User: What is the target, and where is the site?

Advisor: It is glutathione transferase from Moniliophthora roreri, possibly just one domain. The site consists mostly of loops, with a few helical residues, and offers both hydrophobic side chains and exposed backbone.

User: Here is the target sequence: MMNSRLALEATETHRKATAGRIHQLAFTPEQELAAVTGFLASLTHNIIPSSVDPLLSIDPQLVLEFDTRATRVAEAVEEMVHDVWTNNPVVFYSKYHSAGCREIKRQLASFHLQPPPTIIDVDIRGDSKVLTPMLFRLTSLTQLPILLVGGEPVGTLEEIREKVLSGELQQKIQESGAVIGGGKKRGGRKIDM

The starting minibinder, 91 residues long, is: RRRFRRFRRYRRLLERLGLNEQIEQAKPALAAQADADDADEFYDEEDEEDEAELERLSAGGAEGAEELKQLRLRVLRRFRRKLRRFYRRHR

Backbone model:
Amino acid sequence: MMNSRLALEATETHRKATAGRIHQLAFTPEQELAAVTGFLASLTHNIIPSSVDPLLSIDPQLVLEFDTRATRVAEAVEEMVHDVWTNNPVVFYSKYHSAGCREIKRQLASFHLQPPPTIIDVDIRGDSKVLTPMLFRLTSLTQLPILLVGGEPVGTLEEIREKVLSGELQQKIQESGAVIGGGKKRGGRKIDM
Amino acid sequence: RRRFRRFRRYRRLLERLGLNEQIEQAKPALAAQADADDADEFYDEEDEEDEAELERLSAGGAEGAEELKQLRLRVLRRFRRKLRRFYRRHR
């Protein structure tokens, strides 16, 4: 999760030291994707407010666990990005009502990944109308599903299928730090990570 | 009971701050907390202070838009932490 001590320390120092300076943390696209993904993955009830314009970079204050007006914010954002992809090496932004998405979910399940894939069913969420175009802007894809491996989009649904067949997806997953077979039981024991 | 009154007060605070979307998404957790032995965990001293601040900003007129935004964000972050703690305890 987020480093709350660093966030608290940054908040206090920022308030005292930076009066009059513009406090405009802005995400790079890579930081924004990580922040949004981490926000959504950390709690199923986290929702992007309906007032957000998905065509514009999101206000970092809406999705970060710490005050963005603090000092050391850049360090905290870098730690957050690292932590998000470490904790969620495989993220599947899915459509619950899609046979193609269910196929990919079954394929991901067959890999017995550790950590397990983070599944976010975008179409059934209350924020789908904001989240969907936001994800398209951030990944340069134009349709769901969106599969992220190590924070990188894999491609279209057909490209995902091709990479499963060729073994390329499995290689990318291993490179992201996820362990294929790491969640599989053997004789009633968990497989060592 | 007193626990139910505090939870309703907390829900009203969230509603006044414009966090209705977040309430809708968290309804099952809020209902479960109202029934739990840990009734005071959601509406705490910090929320009381923030409610008082909201009353003050409302009485002071329209000049406090940024202060209201920061208050909303502070309450929202605290609400999220409480939800995470709740789900960790009730896995």

How do they meet?

Advisor: All structures and binding effects here are model predictions, so experiments might show something different. The binder's helix 2 uses Glu21 and Gln25 to meet the target loop from His45 to Ser50. Its helix 4, from Lys69 to Tyr87, runs along target Phe39, Leu43, His45 and the stretch from Asp59 to Arg69. Each round is compared with the template, the best design so far.

User: What do the replacements E21I and R77L do?

Advisor: Together they are expected to hurt. Binder Glu21 hydrogen-bonds to target Ser50, and binder Arg77 to the backbone of target Gln61 and Leu64. Hydrocarbon side chains cannot make those bonds, but the variant has no reliable pose, and the two effects cannot be separated.

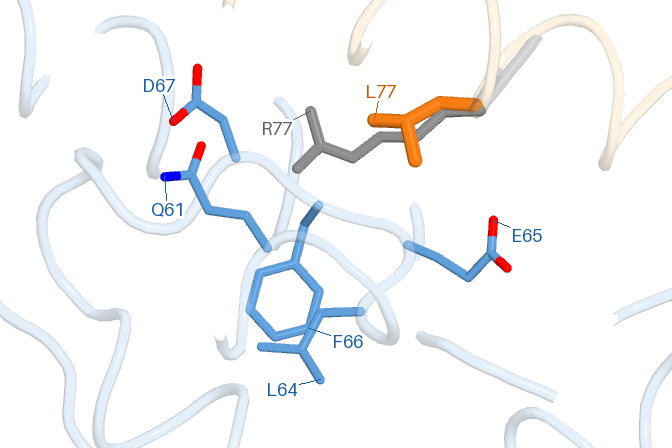
R77L is overlaid on the earlier pose, with the old side chain gray, the new one orange and target residues, including Gln61 and Leu64, blue. In every panel, a dashed line is a polar contact in that particular model; the description keeps to bonds found in a majority of the models.

User: What about Q22L, in helix 2?

Advisor: That is expected to hurt. Binder Gln22 only grazes target Ile47 and Pro49, yet with leucine the binder cannot be placed confidently. Such faint contacts do not explain the result.

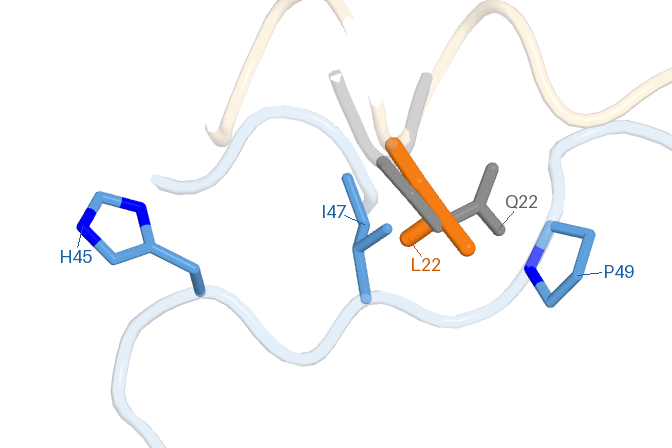
Q22L appears beside target His45, Ile47 and Pro49.

User: And A26K, one turn along?

Advisor: Lysine is expected to hurt. Binder Ala26 has no steady target contact, and the variant's pose is uncertain, so it is unclear whether the added size or charge matters.

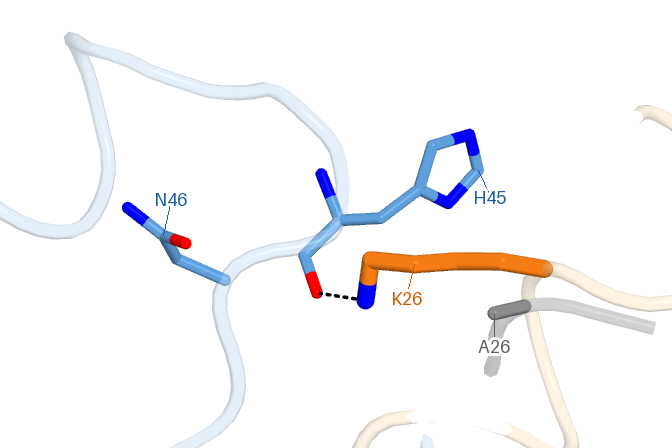
A26K is shown with target His45 and Asn46.

User: How do L83M and Y87F fare in helix 4?

Advisor: They are expected to make little difference, so the template stays. Binder Leu83 rests against target Leu43, which methionine only brushes. Binder Phe87 keeps tyrosine's packing against target Leu43 and His45 but loses its hydrogen bond to His45. Binder Gln25 and Arg77 each lose a hydrogen bond too. The ring at 87 may matter more than its hydroxyl.

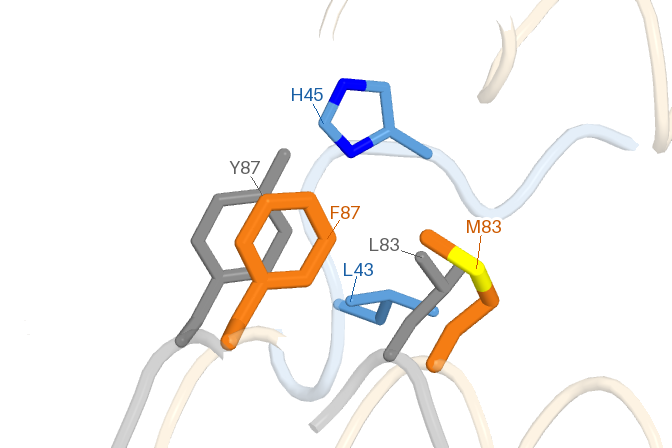
Y87F and L83M appear with target Leu43 and His45.

User: What happens with Q25E and R80L?

Advisor: The pair is expected to hurt. Binder Gln25 lies against target His45 and Ile47, while binder Arg80 touches target Phe39 and hydrogen-bonds to the Leu62 backbone. No dependable pose emerges; either the new negative charge or the lost arginine could be responsible.

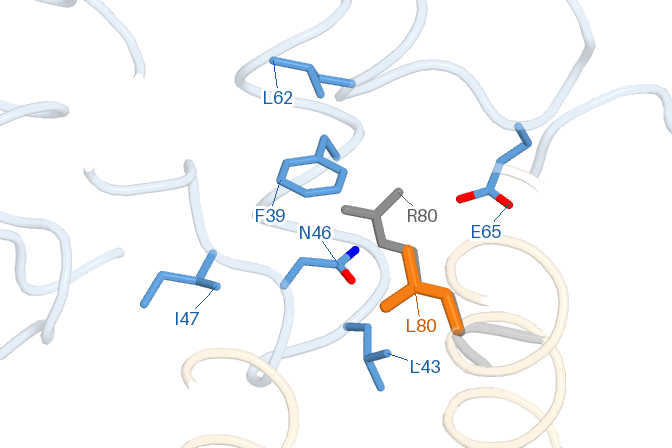
R80L is overlaid on the earlier pose near target Phe39, Leu62 and Glu65.

User: And R80K with L83H?

Advisor: These are expected to hurt. Lysine keeps binder Arg80's charge but lacks its branched hydrogen-bonding group, and histidine is a more polar partner for target Leu43. With the variant's placement uncertain, both explanations are tentative.

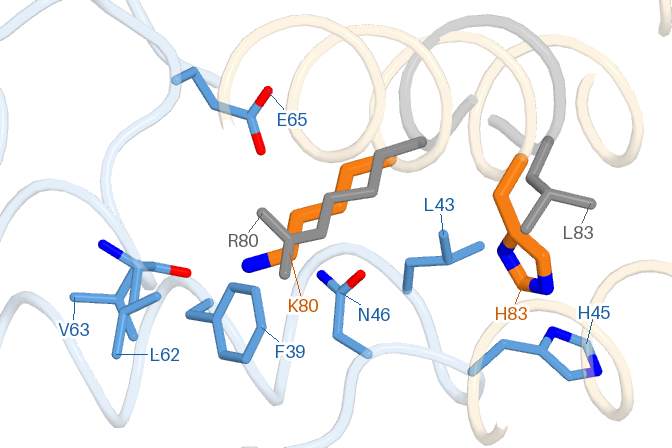
R80K and L83H are overlaid on the earlier pose near target Phe39, Leu43 and Leu62.

User: What does A26L do?

Advisor: On this template, it is expected to hurt. Binder Ala26 has no stable contact to lose, and the leucine variant finds no convincing pose, leaving the cause open.

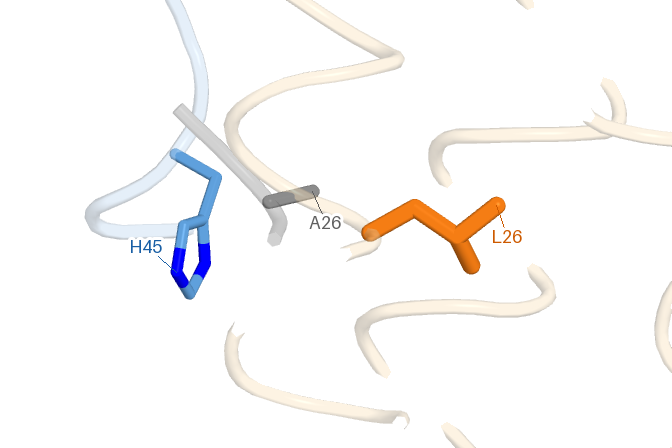
A26L is overlaid on the earlier pose beside target His45.

User: How about R77F?

Advisor: Phenylalanine is expected to hurt. The variant lacks a trustworthy pose, but this replacement isolates binder Arg77. Its hydrogen bonds to the backbone of target Gln61 and Leu64 probably matter, and a phenyl ring cannot supply them.

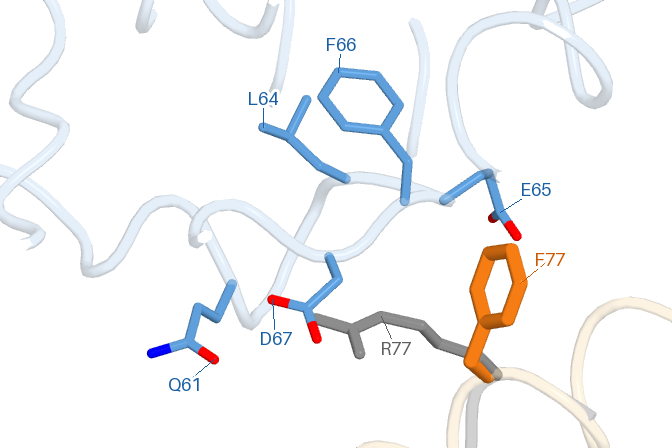
R77F is overlaid on the earlier pose near target Gln61, Leu64 and Phe66.

User: What comes of E21Q with R80Q?

Advisor: The combination is expected to hurt. Binder Glu21 bonds to target Ser50 and binder Arg80 to the target's Leu62 backbone, whereas the variant cannot be positioned reliably. Glutamine can still hydrogen-bond, so charge or geometry may matter at one or both positions.

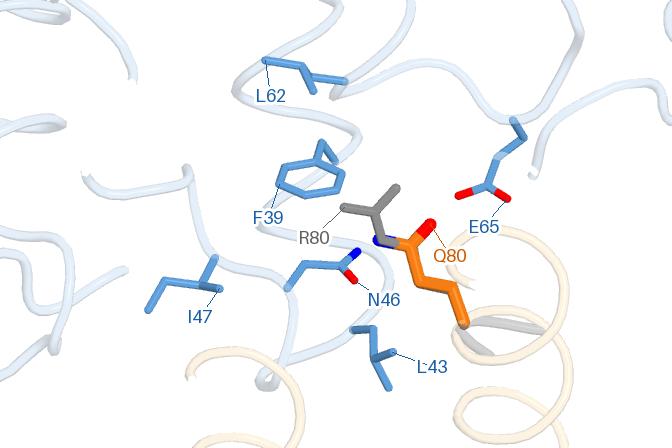
R80Q is overlaid on the earlier pose near target Phe39, Leu62 and Glu65.

User: And K69R, in helix 4?

Advisor: Though conservative, it is expected to hurt. Binder Lys69 forms a salt bridge with target Asp59. Arginine retains the charge, so that contact does not explain why the pose becomes uncertain.

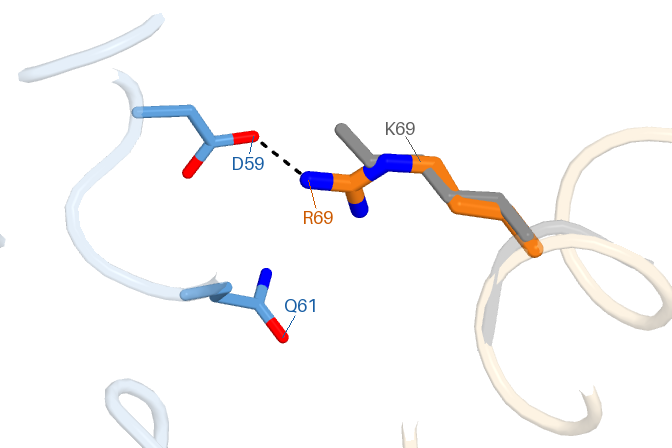
K69R is shown with target Asp59 and Gln61.

User: What about L19P, in the loop before helix 2?

Advisor: It is expected to help greatly, and this variant becomes the template. Neither leucine nor proline steadily contacts the target. Elsewhere, binder Arg77 gains packing against target Glu65, and binder Arg80 settles against target Leu43 while losing its bond to the Leu62 backbone. Proline restricts backbone motion, so it may help position helix 2, though the contacts do not establish that.

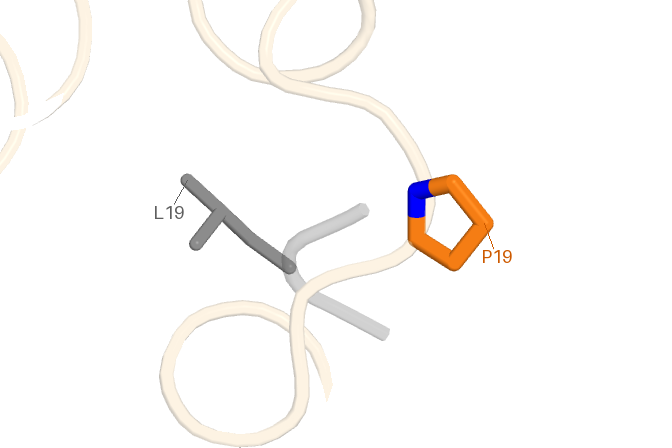
L19P is shown with no target residue close enough to draw.

User: How does L73Y fare in helix 4?

Advisor: Tyrosine is expected to hurt badly. Binder Leu73 packs against target Gln61; tyrosine keeps that contact, reaches target Leu62 and hydrogen-bonds to Asp59. These gains do not explain the decline, though accommodating a larger, more polar side chain may carry a cost.

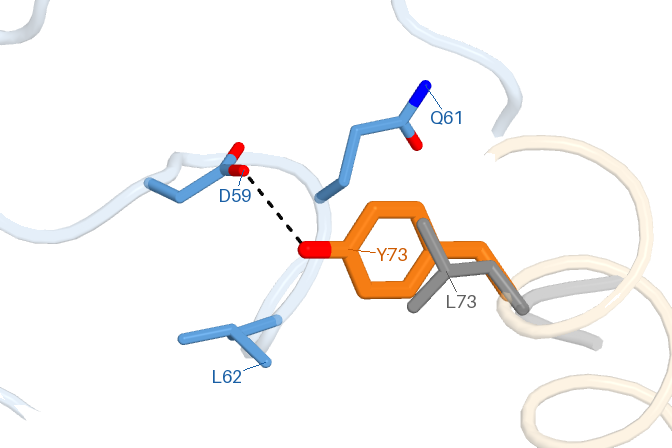
L73Y appears with target Asp59, Gln61 and Leu62.

User: And E21R with Y87N?

Advisor: They are expected to hurt severely. One reverses the binder's charge beside target Ser50, and the other removes the ring lying against target Leu43 and His45. No reliable pose remains, and either could be to blame.

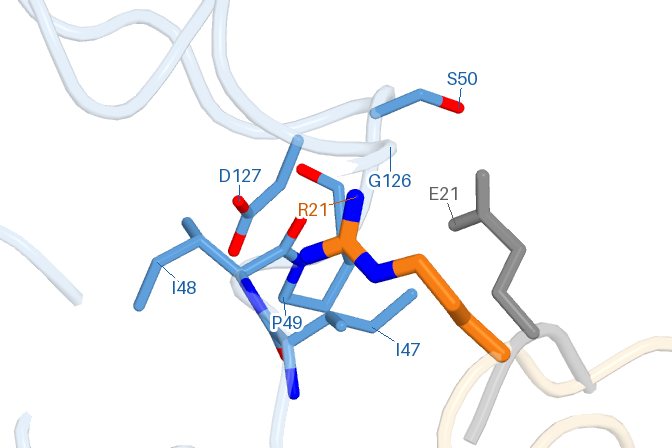
E21R is overlaid on the earlier pose near target Pro49, Ser50 and Asp127.

User: What does Q22L do with Pro19 in place?

Advisor: It is still expected to hurt. Binder Gln22 lightly touches target Phe39, His45 and Ile47, while leucine only skims Leu62. Helix 4 gains contacts through Arg77 and Arg84, but binder Glu21, Gln25 and Ala26 lose packing against target Ser50, Ile47 and His45, respectively. Helix 2 may sit less snugly.

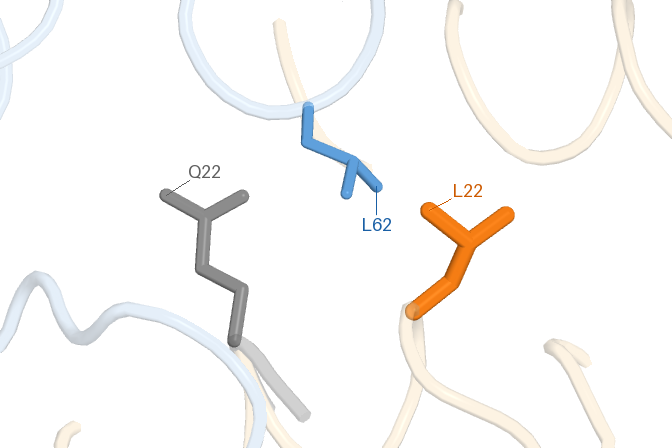
Q22L appears near target Leu62, with the old binder overlaid on the new pose.

User: And Q22L together with L73Y?

Advisor: This pairing is expected to hurt greatly. Binder Gln22's light contacts and Leu73's packing against target Gln61 give way to an uncertain pose. Each replacement is unfavorable alone on this template, and neither rescues the other.

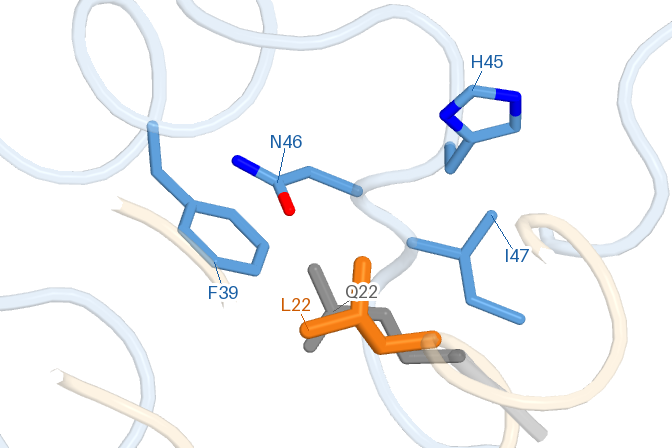
Q22L is overlaid on the earlier pose near target Phe39, His45 and Ile47.

User: What happens with Q25S and A26L?

Advisor: Together they are expected to help, and both join Pro19 in the template. Binder Ser25 keeps glutamine's packing against target Ile47 and hydrogen-bonds to the His45 backbone. Binder Leu26 rests against target His45, as alanine does in the preceding template. Binder Gln22 gains packing against target Pro49 and a bond to the Leu62 backbone, and binder Arg77 bonds to the target's Gln61 backbone, although binder Tyr87 loses its bond to His45.

The smaller serine may let helix 2 settle closer. A26L alone is unfavorable in the starting design, so context seems important, but neither replacement can take sole credit.

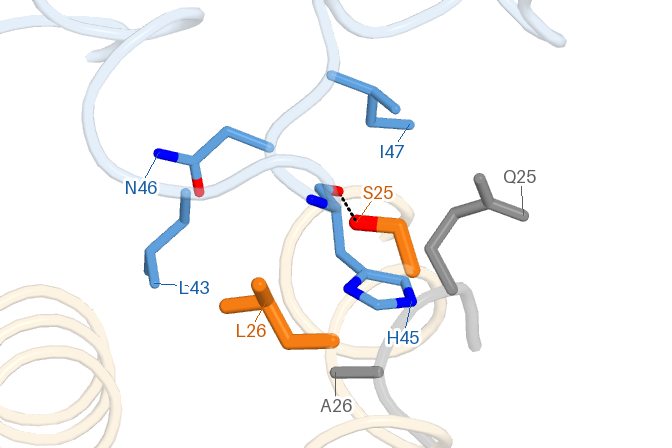
Q25S and A26L appear with target Leu43, His45, Asn46 and Ile47.

User: What does Q22L do on this template?

Advisor: Here it is expected to hurt sharply. Binder Gln22 now hydrogen-bonds to the backbone of target Ile47 and Leu62. Leucine packs against Ile47 and Pro49 but makes neither bond, and binder Arg80 loses its salt bridge with target Glu65. Those losses may explain the size of this setback, though leucine is also disfavored in templates where Gln22 makes only faint contacts.

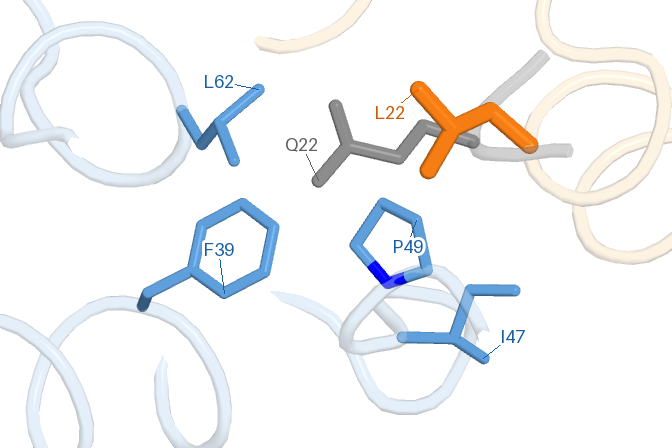
Q22L is shown with target Phe39, Ile47, Pro49 and Leu62.

User: Which design is best overall?

Advisor: The one carrying L19P, Q25S and A26L, which has a confidently modelled interface and is predicted to be far better than the start: RRRFRRFRRYRRLLERLGPNEQIESLKPALAAQADADDADEFYDEEDEEDEAELERLSAGGAEGAEELKQLRLRVLRRFRRKLRRFYRRHR

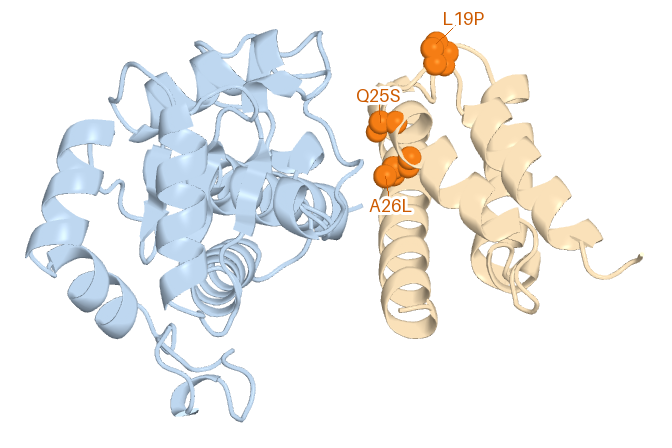
The final complex shows the target in pale blue and the binder in pale orange, with the side chains from L19P, Q25S and A26L as orange spheres.

User: What does this target want from a binder?

Advisor: The predictions favor polar side chains that bond to exposed target backbone, with hydrophobic packing alongside. On binder helix 2, that means Glu21 for target Ser50, Gln22 for Ile47 and Leu62, and small Ser25 paired with Leu26 at His45. Proline is favored at binder position 19, outside the interface.

On helix 4, they favor Arg77 for the backbone of target Gln61 and Leu64, and Arg80 and Arg84 for salt bridges with target Glu65. Binder Gln70 and Leu73 meet target Gln61, while binder Leu83 and an aromatic ring at 87 cover target Leu43.

In the binder, they disfavor leucine at 22, tyrosine at 73 and hydrophobic substitutes for Arg77, as well as lysine at 26 and arginine at 69 in the starting design. Replacing Glu21 or Arg80 also looks risky, although that evidence comes only from paired replacements.